# Mutational analysis of a minibinder against a DjlA N-terminal domain protein

The target was a bacterial protein containing a co-chaperone DjlA N-terminal domain. Its site comprised a largely hydrophobic N-terminal helix, the following loop, and neighbouring helices, one of them rich in glutamate.

Target sequence: MFEYLRKIFSDITPSPENTAAGSSNINKNKKVEIAACALFIEMAKADGEFSDDERDFIISEMKNTFNLGEEYVNELITLAEERVKQSVSLYEFTGVINTTFTQEEKLELIESLWRLIYKDKKLSEYEDHLMKRIAGTMNVEHKQIINAKLWVKQQMGLG

The starting design was a helical minibinder of 90 residues: SNPYYISAEVYREGMRAIDSLDGVTLEEMPRVLRRELRRAVREYPGARLFLRRALLEARRVLRENPPDPTPEDREVIRRAMVVIEEVLAD

Folding the sequences together gives this model.
Amino acid sequence: MFEYLRKIFSDITPSPENTAAGSSNINKNKKVEIAACALFIEMAKADGEFSDDERDFIISEMKNTFNLGEEYVNELITLAEERVKQSVSLYEFTGVINTTFTQEEKLELIESLWRLIYKDKKLSEYEDHLMKRIAGTMNVEHKQIINAKLWVKQQMGLG
Amino acid sequence: SNPYYISAEVYREGMRAIDSLDGVTLEEMPRVLRRELRRAVREYPGARLFLRRALLEARRVLRENPPDPTPEDREVIRRAMVVIEEVLAD
């Protein structure tokens, strides 16, 4: 009855040697964490100011995605806010993510960005355009972006 | 700990949770799986990475609709995903 589910779990293998990059990625992890926060902030600011509700949502998503403590996530958000103010290009952030994340991690980030957008149950043209730019610079296919969108809408009861 | 790799201990705990479903009905599965996954995450916080990867693969399977899983397999996967998402939201 649960054979396919067991297959999914069993295919998630321990890989200390394949994640030796994990120890070499400690400094890269903070860069990618800041970049992910920056993308959330850019999306949140799409129609105005970055609200406290959006900040709380981003904290929750970052804690879940990276298994981080709330105090550290608050530090990341502060750093990311400053980087967003100084940035002249979205590519500063998507470039870091593209070189650091697996395709699965990129798709998880895209789903989190869709959850942020649909938190207020509304998609603007600017948010749609920004999502296409983010995903395009991370080498994610358009079909995958749309599938992630539909998946998120279904999970949030938005049809 | 490194948030980007899965230790042997975490792998064993994830598989222990799925193996606990032997003899469990589809109706009972969410309750049993939730209990076991919450225990795994309490004992090994790194199990959250294992669960996140399981969730991503489950989503890929449902989104891409490959021919391998039966409709029943897909229903099992959907129910398990709800549980995994609940545990990760803790």

All structures and binding outcomes described here came from computational prediction, and none was measured. Each mutant was made from, and compared with, the current lead, meaning the best design up to that point.

## 1. R53Y

R53Y was level with the starting design by the score. In binder helix 3, tyrosine lay against target Ile12 as arginine had. The pose shifted, and the binder lost a contact with target Asn29 and a hydrogen bond to the backbone of target Thr65. The mutation was not retained.

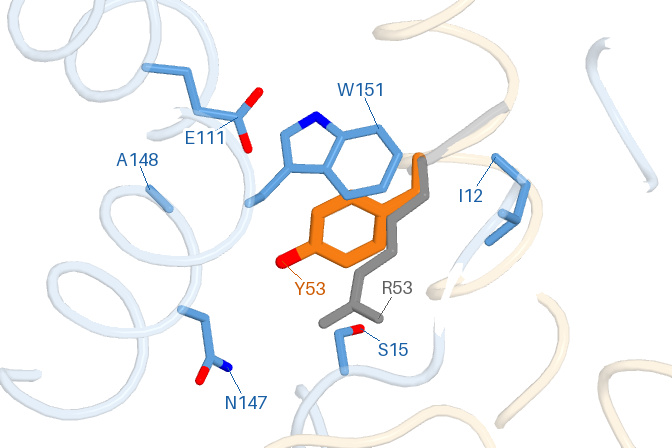
R53Y near target Ile12 and Ser15, with the old binder overlaid on the new pose, the old side chain gray, the new one orange and target residues blue. Here and below, any dashes link polar atoms that lie close in one sampled model; the discussion ignores those that don't recur across predictions.

## 2. D19P+E72F

The D19P+E72F mutant was inferior by the score and was discarded. Binder Asp19, in helix 1, had formed a salt bridge with target Arg6, whereas Glu72, in helix 4, had no stable partner. The mutant could not be placed reliably on the target. Proline may have disrupted helix 1, although the two mutations were not separated.

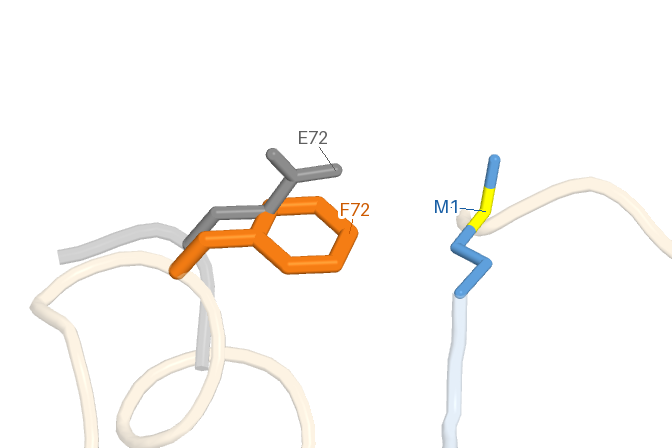
E72F shown with target Met1.

## 3. V61I

V61I left the score essentially unchanged and was not kept. The longer side chain in binder helix 3 preserved the contact with target Tyr4 and also reached Ile8, while binder Arg52 lost its hydrogen bond to target Thr65. The extra methylene appeared to fit without net benefit.

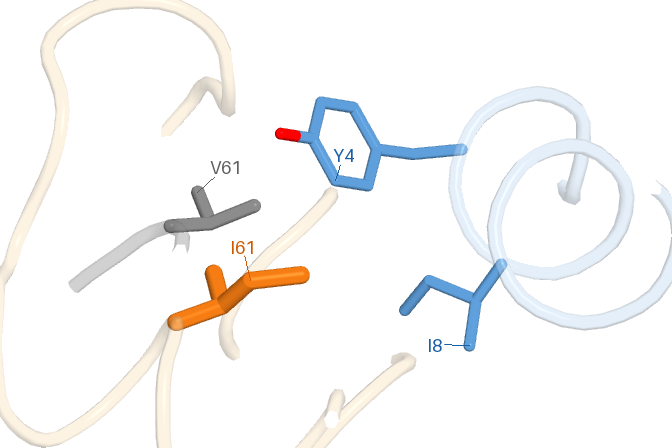
V61I beside target Tyr4 and Ile8.

## 4. Y4F+I6V

By the score, Y4F+I6V was comparable to the current lead, which stayed in place. In the binder's N-terminal loop, Phe4 kept the tyrosine's contact with target Phe66 but exchanged Asn29 for the nonpolar Val32 and Phe101. Binder Val6 made a main-chain hydrogen bond with target Ser15, in a loop that isoleucine had only grazed.

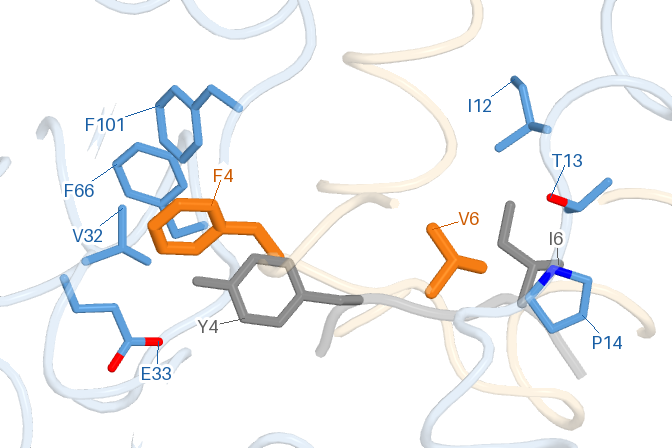
Y4F+I6V among target Ile12, Pro14, Val32, Phe66 and Phe101.

## 5. S7N+D19Q

S7N+D19Q made no appreciable difference to the score and was set aside. Binder loop position 7 only brushed target Pro14, whether as serine or asparagine. Binder Gln19 gave up the salt bridge with target Arg6, and the hydrogen bond to target Thr65 also disappeared, suggesting that neither was essential.

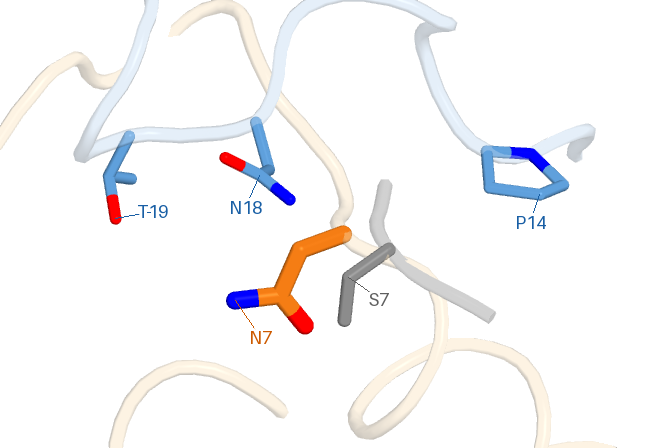
S7N near target Pro14, Asn18 and Thr19.

## 6. E57R+P69A

E57R+P69A was far superior by the score and became the current lead. In binder helix 3, Glu57 had rested on target Ile8 with its negative charge close to target Glu104. Arginine kept the Ile8 contact and formed salt bridges with target Asp11 and Glu104.

Binder Ala69, in a loop, touched target Tyr4 as proline had. Elsewhere, the binder's own Tyr4 gained contacts with target Thr100 and Phe101, and binder Ile6 a backbone hydrogen bond to target Ser15. Replacing repulsion with attraction was a plausible explanation, but this mutant alone could not apportion the gain.

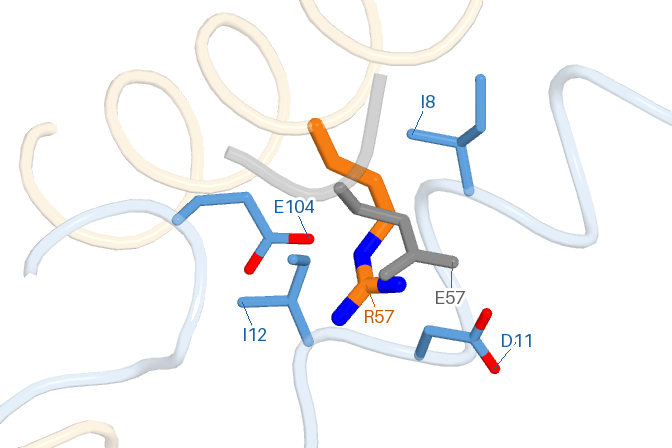
E57R among target Ile8, Asp11, Ile12 and Glu104.

## 7. R57N

R57N proved far inferior by the score, so Arg57 stayed. The short, neutral asparagine lost both salt bridges and only skimmed target Ile8, Asp11, Ile12 and Glu104. Binder Arg60 switched to target Glu104, abandoning Glu108 and Glu111. Because Ala69 was still present, this result isolated the importance of the arginine, probably for both its reach and its charge.

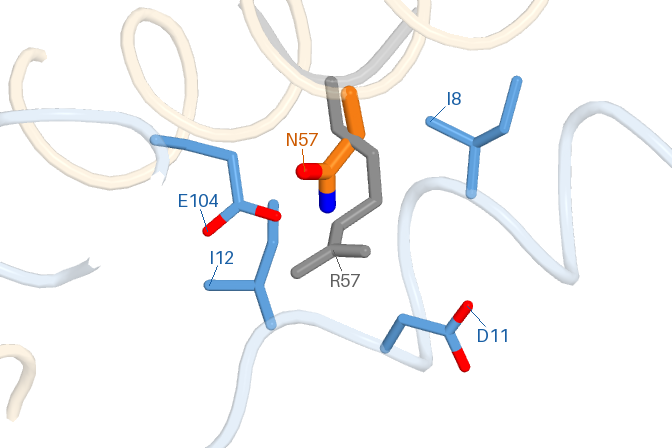
R57N among target Ile8, Asp11, Ile12 and Glu104.

## 8. Y11F

The score did not distinguish Y11F from the current lead, and tyrosine was kept. In binder helix 1, phenylalanine still lay against target Ser10, Ile12 and Pro14, but lost the Thr13 contact and the hydrogen bond to the Ser10 backbone. The hydroxyl therefore seemed dispensable.

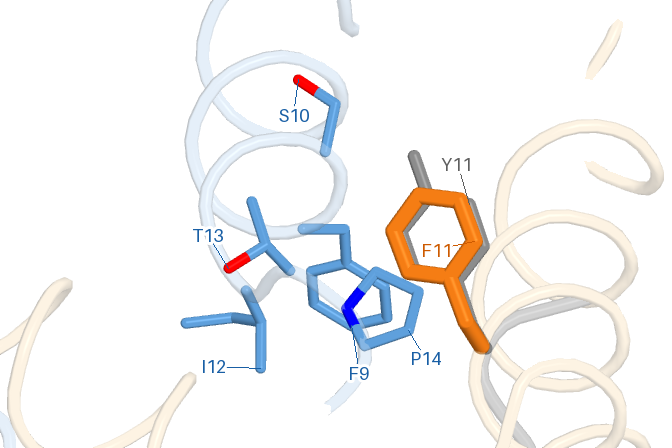
Y11F beside target Ser10, Ile12, Thr13 and Pro14.

## 9. D19E

D19E was on a par with the current lead by the score and was not adopted. Despite conserving the charge, binder Glu19 did not sustain the salt bridge with target Arg6, while binder Arg53 gained a hydrogen bond to the backbone of target Thr100. Again, the Arg6 pairing appeared to matter little.

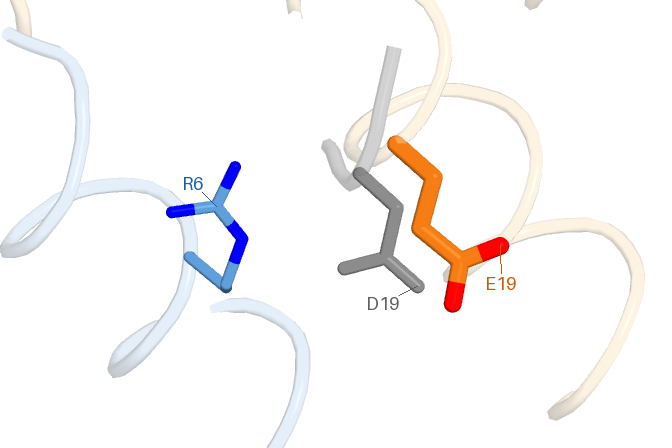
D19E shown with target Arg6.

## 10. I6V

I6V, now made alone, gave an equivalent score and was not carried forward. Like isoleucine, binder Val6 contacted target Pro14 and hydrogen-bonded through its backbone to Ser15. Such bonds do not involve the binder side chain, which probably explained the tolerance.

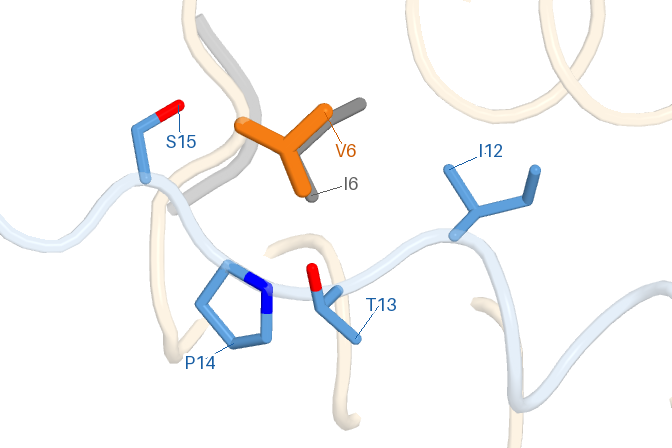
I6V alongside target Ile12, Thr13, Pro14 and Ser15.

## 11. R60S+A69E

With R60S+A69E, the design was inferior by the score, and both mutations were dropped. Arg60, in binder helix 3, had lain against target Leu107 and paired with Glu108 and Glu111, whereas serine scarcely reached target Glu104. Binder Glu69 kept the contact with target Tyr4, but binder Ile77 lost its own. The missing salt bridges were a likely cause, although a cost from Glu69 could not be excluded.

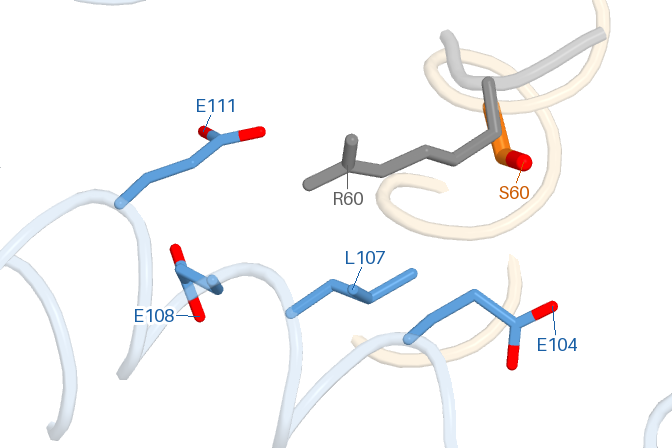
R60S facing target Glu104, Leu107, Glu108 and Glu111.

## 12. R52N

R52N was superior by the score and joined E57R+P69A in the current lead. In binder helix 3, asparagine hydrogen-bonded to the backbone of target Thr65 just as arginine had, and binder Leu88 gained a contact with target Asn67. A shorter side chain may have made that bond at a lower entropic cost, but the contacts did not clearly explain the gain.

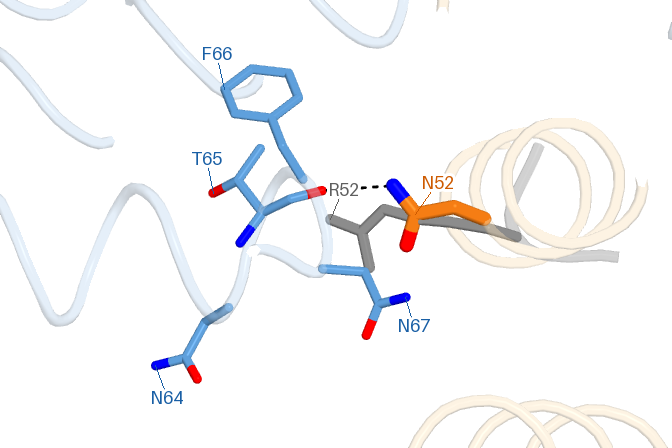
R52N beside target Asn64, Thr65, Phe66 and Asn67.

## 13. R48K

R48K matched the current lead by the score and was not retained. At this position in binder helix 3, arginine and lysine each made only glancing contact with target Asn67, consistent with a conservative exchange at the interface rim.

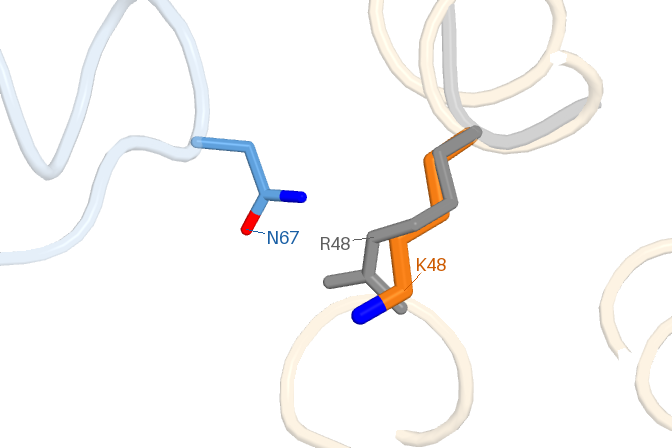
R48K near target Asn67.

## 14. A80V

By the score, A80V was inferior, and alanine remained. In binder helix 4, Ala80 had touched target Leu5, and valine reached Phe9 as well. Although binder Arg57 and Ala58 gained interactions, packing was lost between binder Phe50 and target Phe9, binder Arg57 and target Asp11, and binder Val61 and target Tyr4. The branched side chain may have nudged the target helix out of its earlier fit.

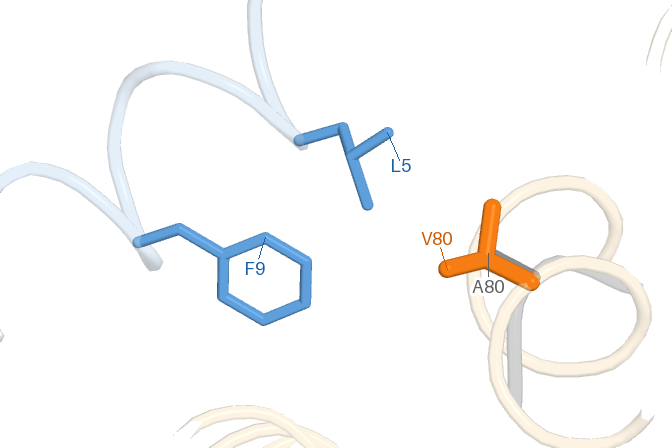
A80V beside target Leu5 and Phe9.

## 15. S1T+R57F

The S1T+R57F mutant was far inferior by the score and was rejected. At the binder's N-terminus, threonine lost the backbone hydrogen bond to target Asn29. Binder Phe57 lay against target Asp11, Ile12 and Glu104 but could form no salt bridges, and contacts with target Thr65, Asn67 and Thr102 also disappeared. Together with R57N, this suggested that the two carboxylates needed a positive partner, though S1T may have contributed.

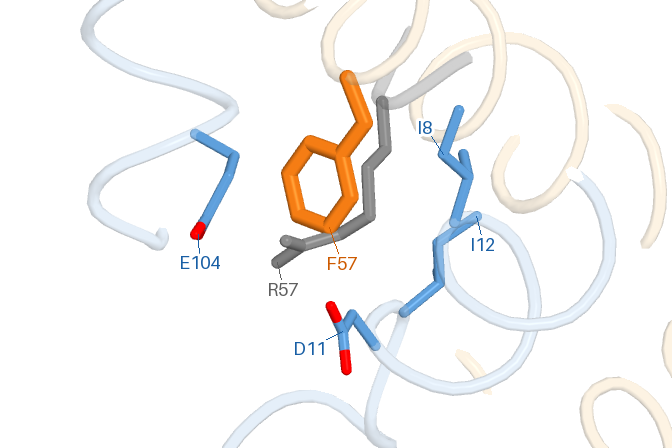
R57F among target Ile8, Asp11, Ile12 and Glu104.

## 16. A69Q+E72R

A69Q+E72R was neither superior nor inferior by the score, leaving the current lead unchanged. Binder Gln69 contacted target Tyr4 as alanine had, and Arg72 only grazed target Met1, where glutamate had lacked a partner. Binder Asp68 lost its salt bridge with target Lys7 at no evident net cost.

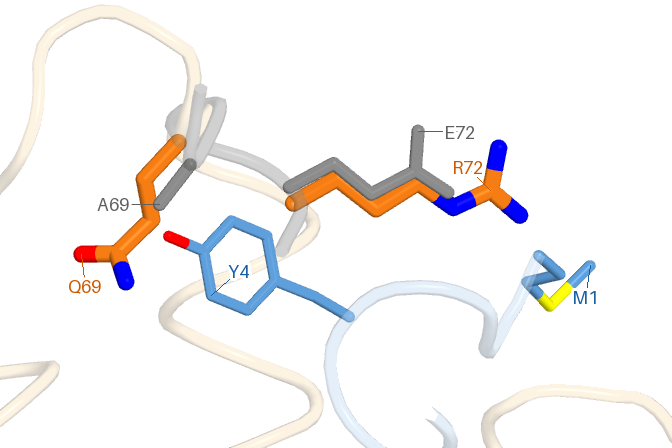
A69Q+E72R near target Met1 and Tyr4.

## The final design and the preferences of the target

The best design overall carried R52N+E57R+P69A. It was far superior to the starting design by the score, and its interface was predicted with confidence.

Final sequence: SNPYYISAEVYREGMRAIDSLDGVTLEEMPRVLRRELRRAVREYPGARLFLNRALLRARRVLRENPPDATPEDREVIRRAMVVIEEVLAD

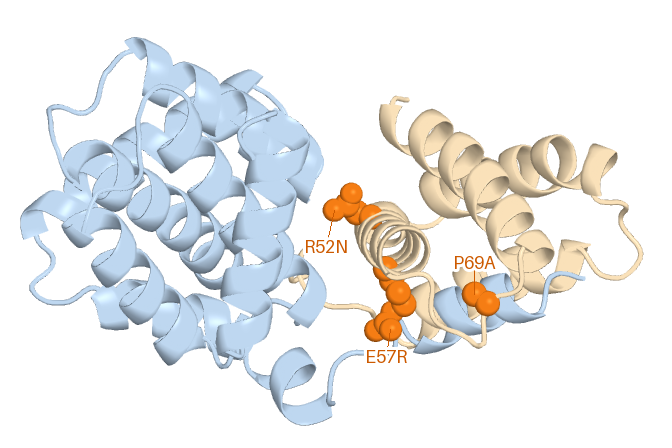
The whole final complex, with the target pale blue, the binder pale orange and the side chains of R52N+E57R+P69A as orange spheres.

The predictions favoured long, positively charged side chains on binder helix 3, facing the target's acidic residues. The clearest case was binder Arg57, between target Asp11 and Glu104. Binder Arg60, paired with target Glu108 and Glu111, had less direct support. Charge was not needed everywhere: tyrosine was tolerated at binder position 53 in the starting design, and asparagine was preferred to arginine at 52, opposite the target backbone.

The target's N-terminal helix presented Phe2, Leu5, Ile8 and Phe9 to a hydrophobic binder surface that included Ile18, Phe50, Ala54, Val61, Val76, Ile77, Ala80 and Ile84. Most of these were not varied, but position 61 accepted isoleucine, whereas position 80 favoured the small alanine. Against the following target loop, either tyrosine or phenylalanine served at binder position 11, and either isoleucine or valine at 6.

The predictions argued against neutral or acidic residues at binder position 57 and added bulk at 80. More tentatively, since each came with a second mutation, they also disfavoured a short, uncharged side chain at 60 and proline within helix 1.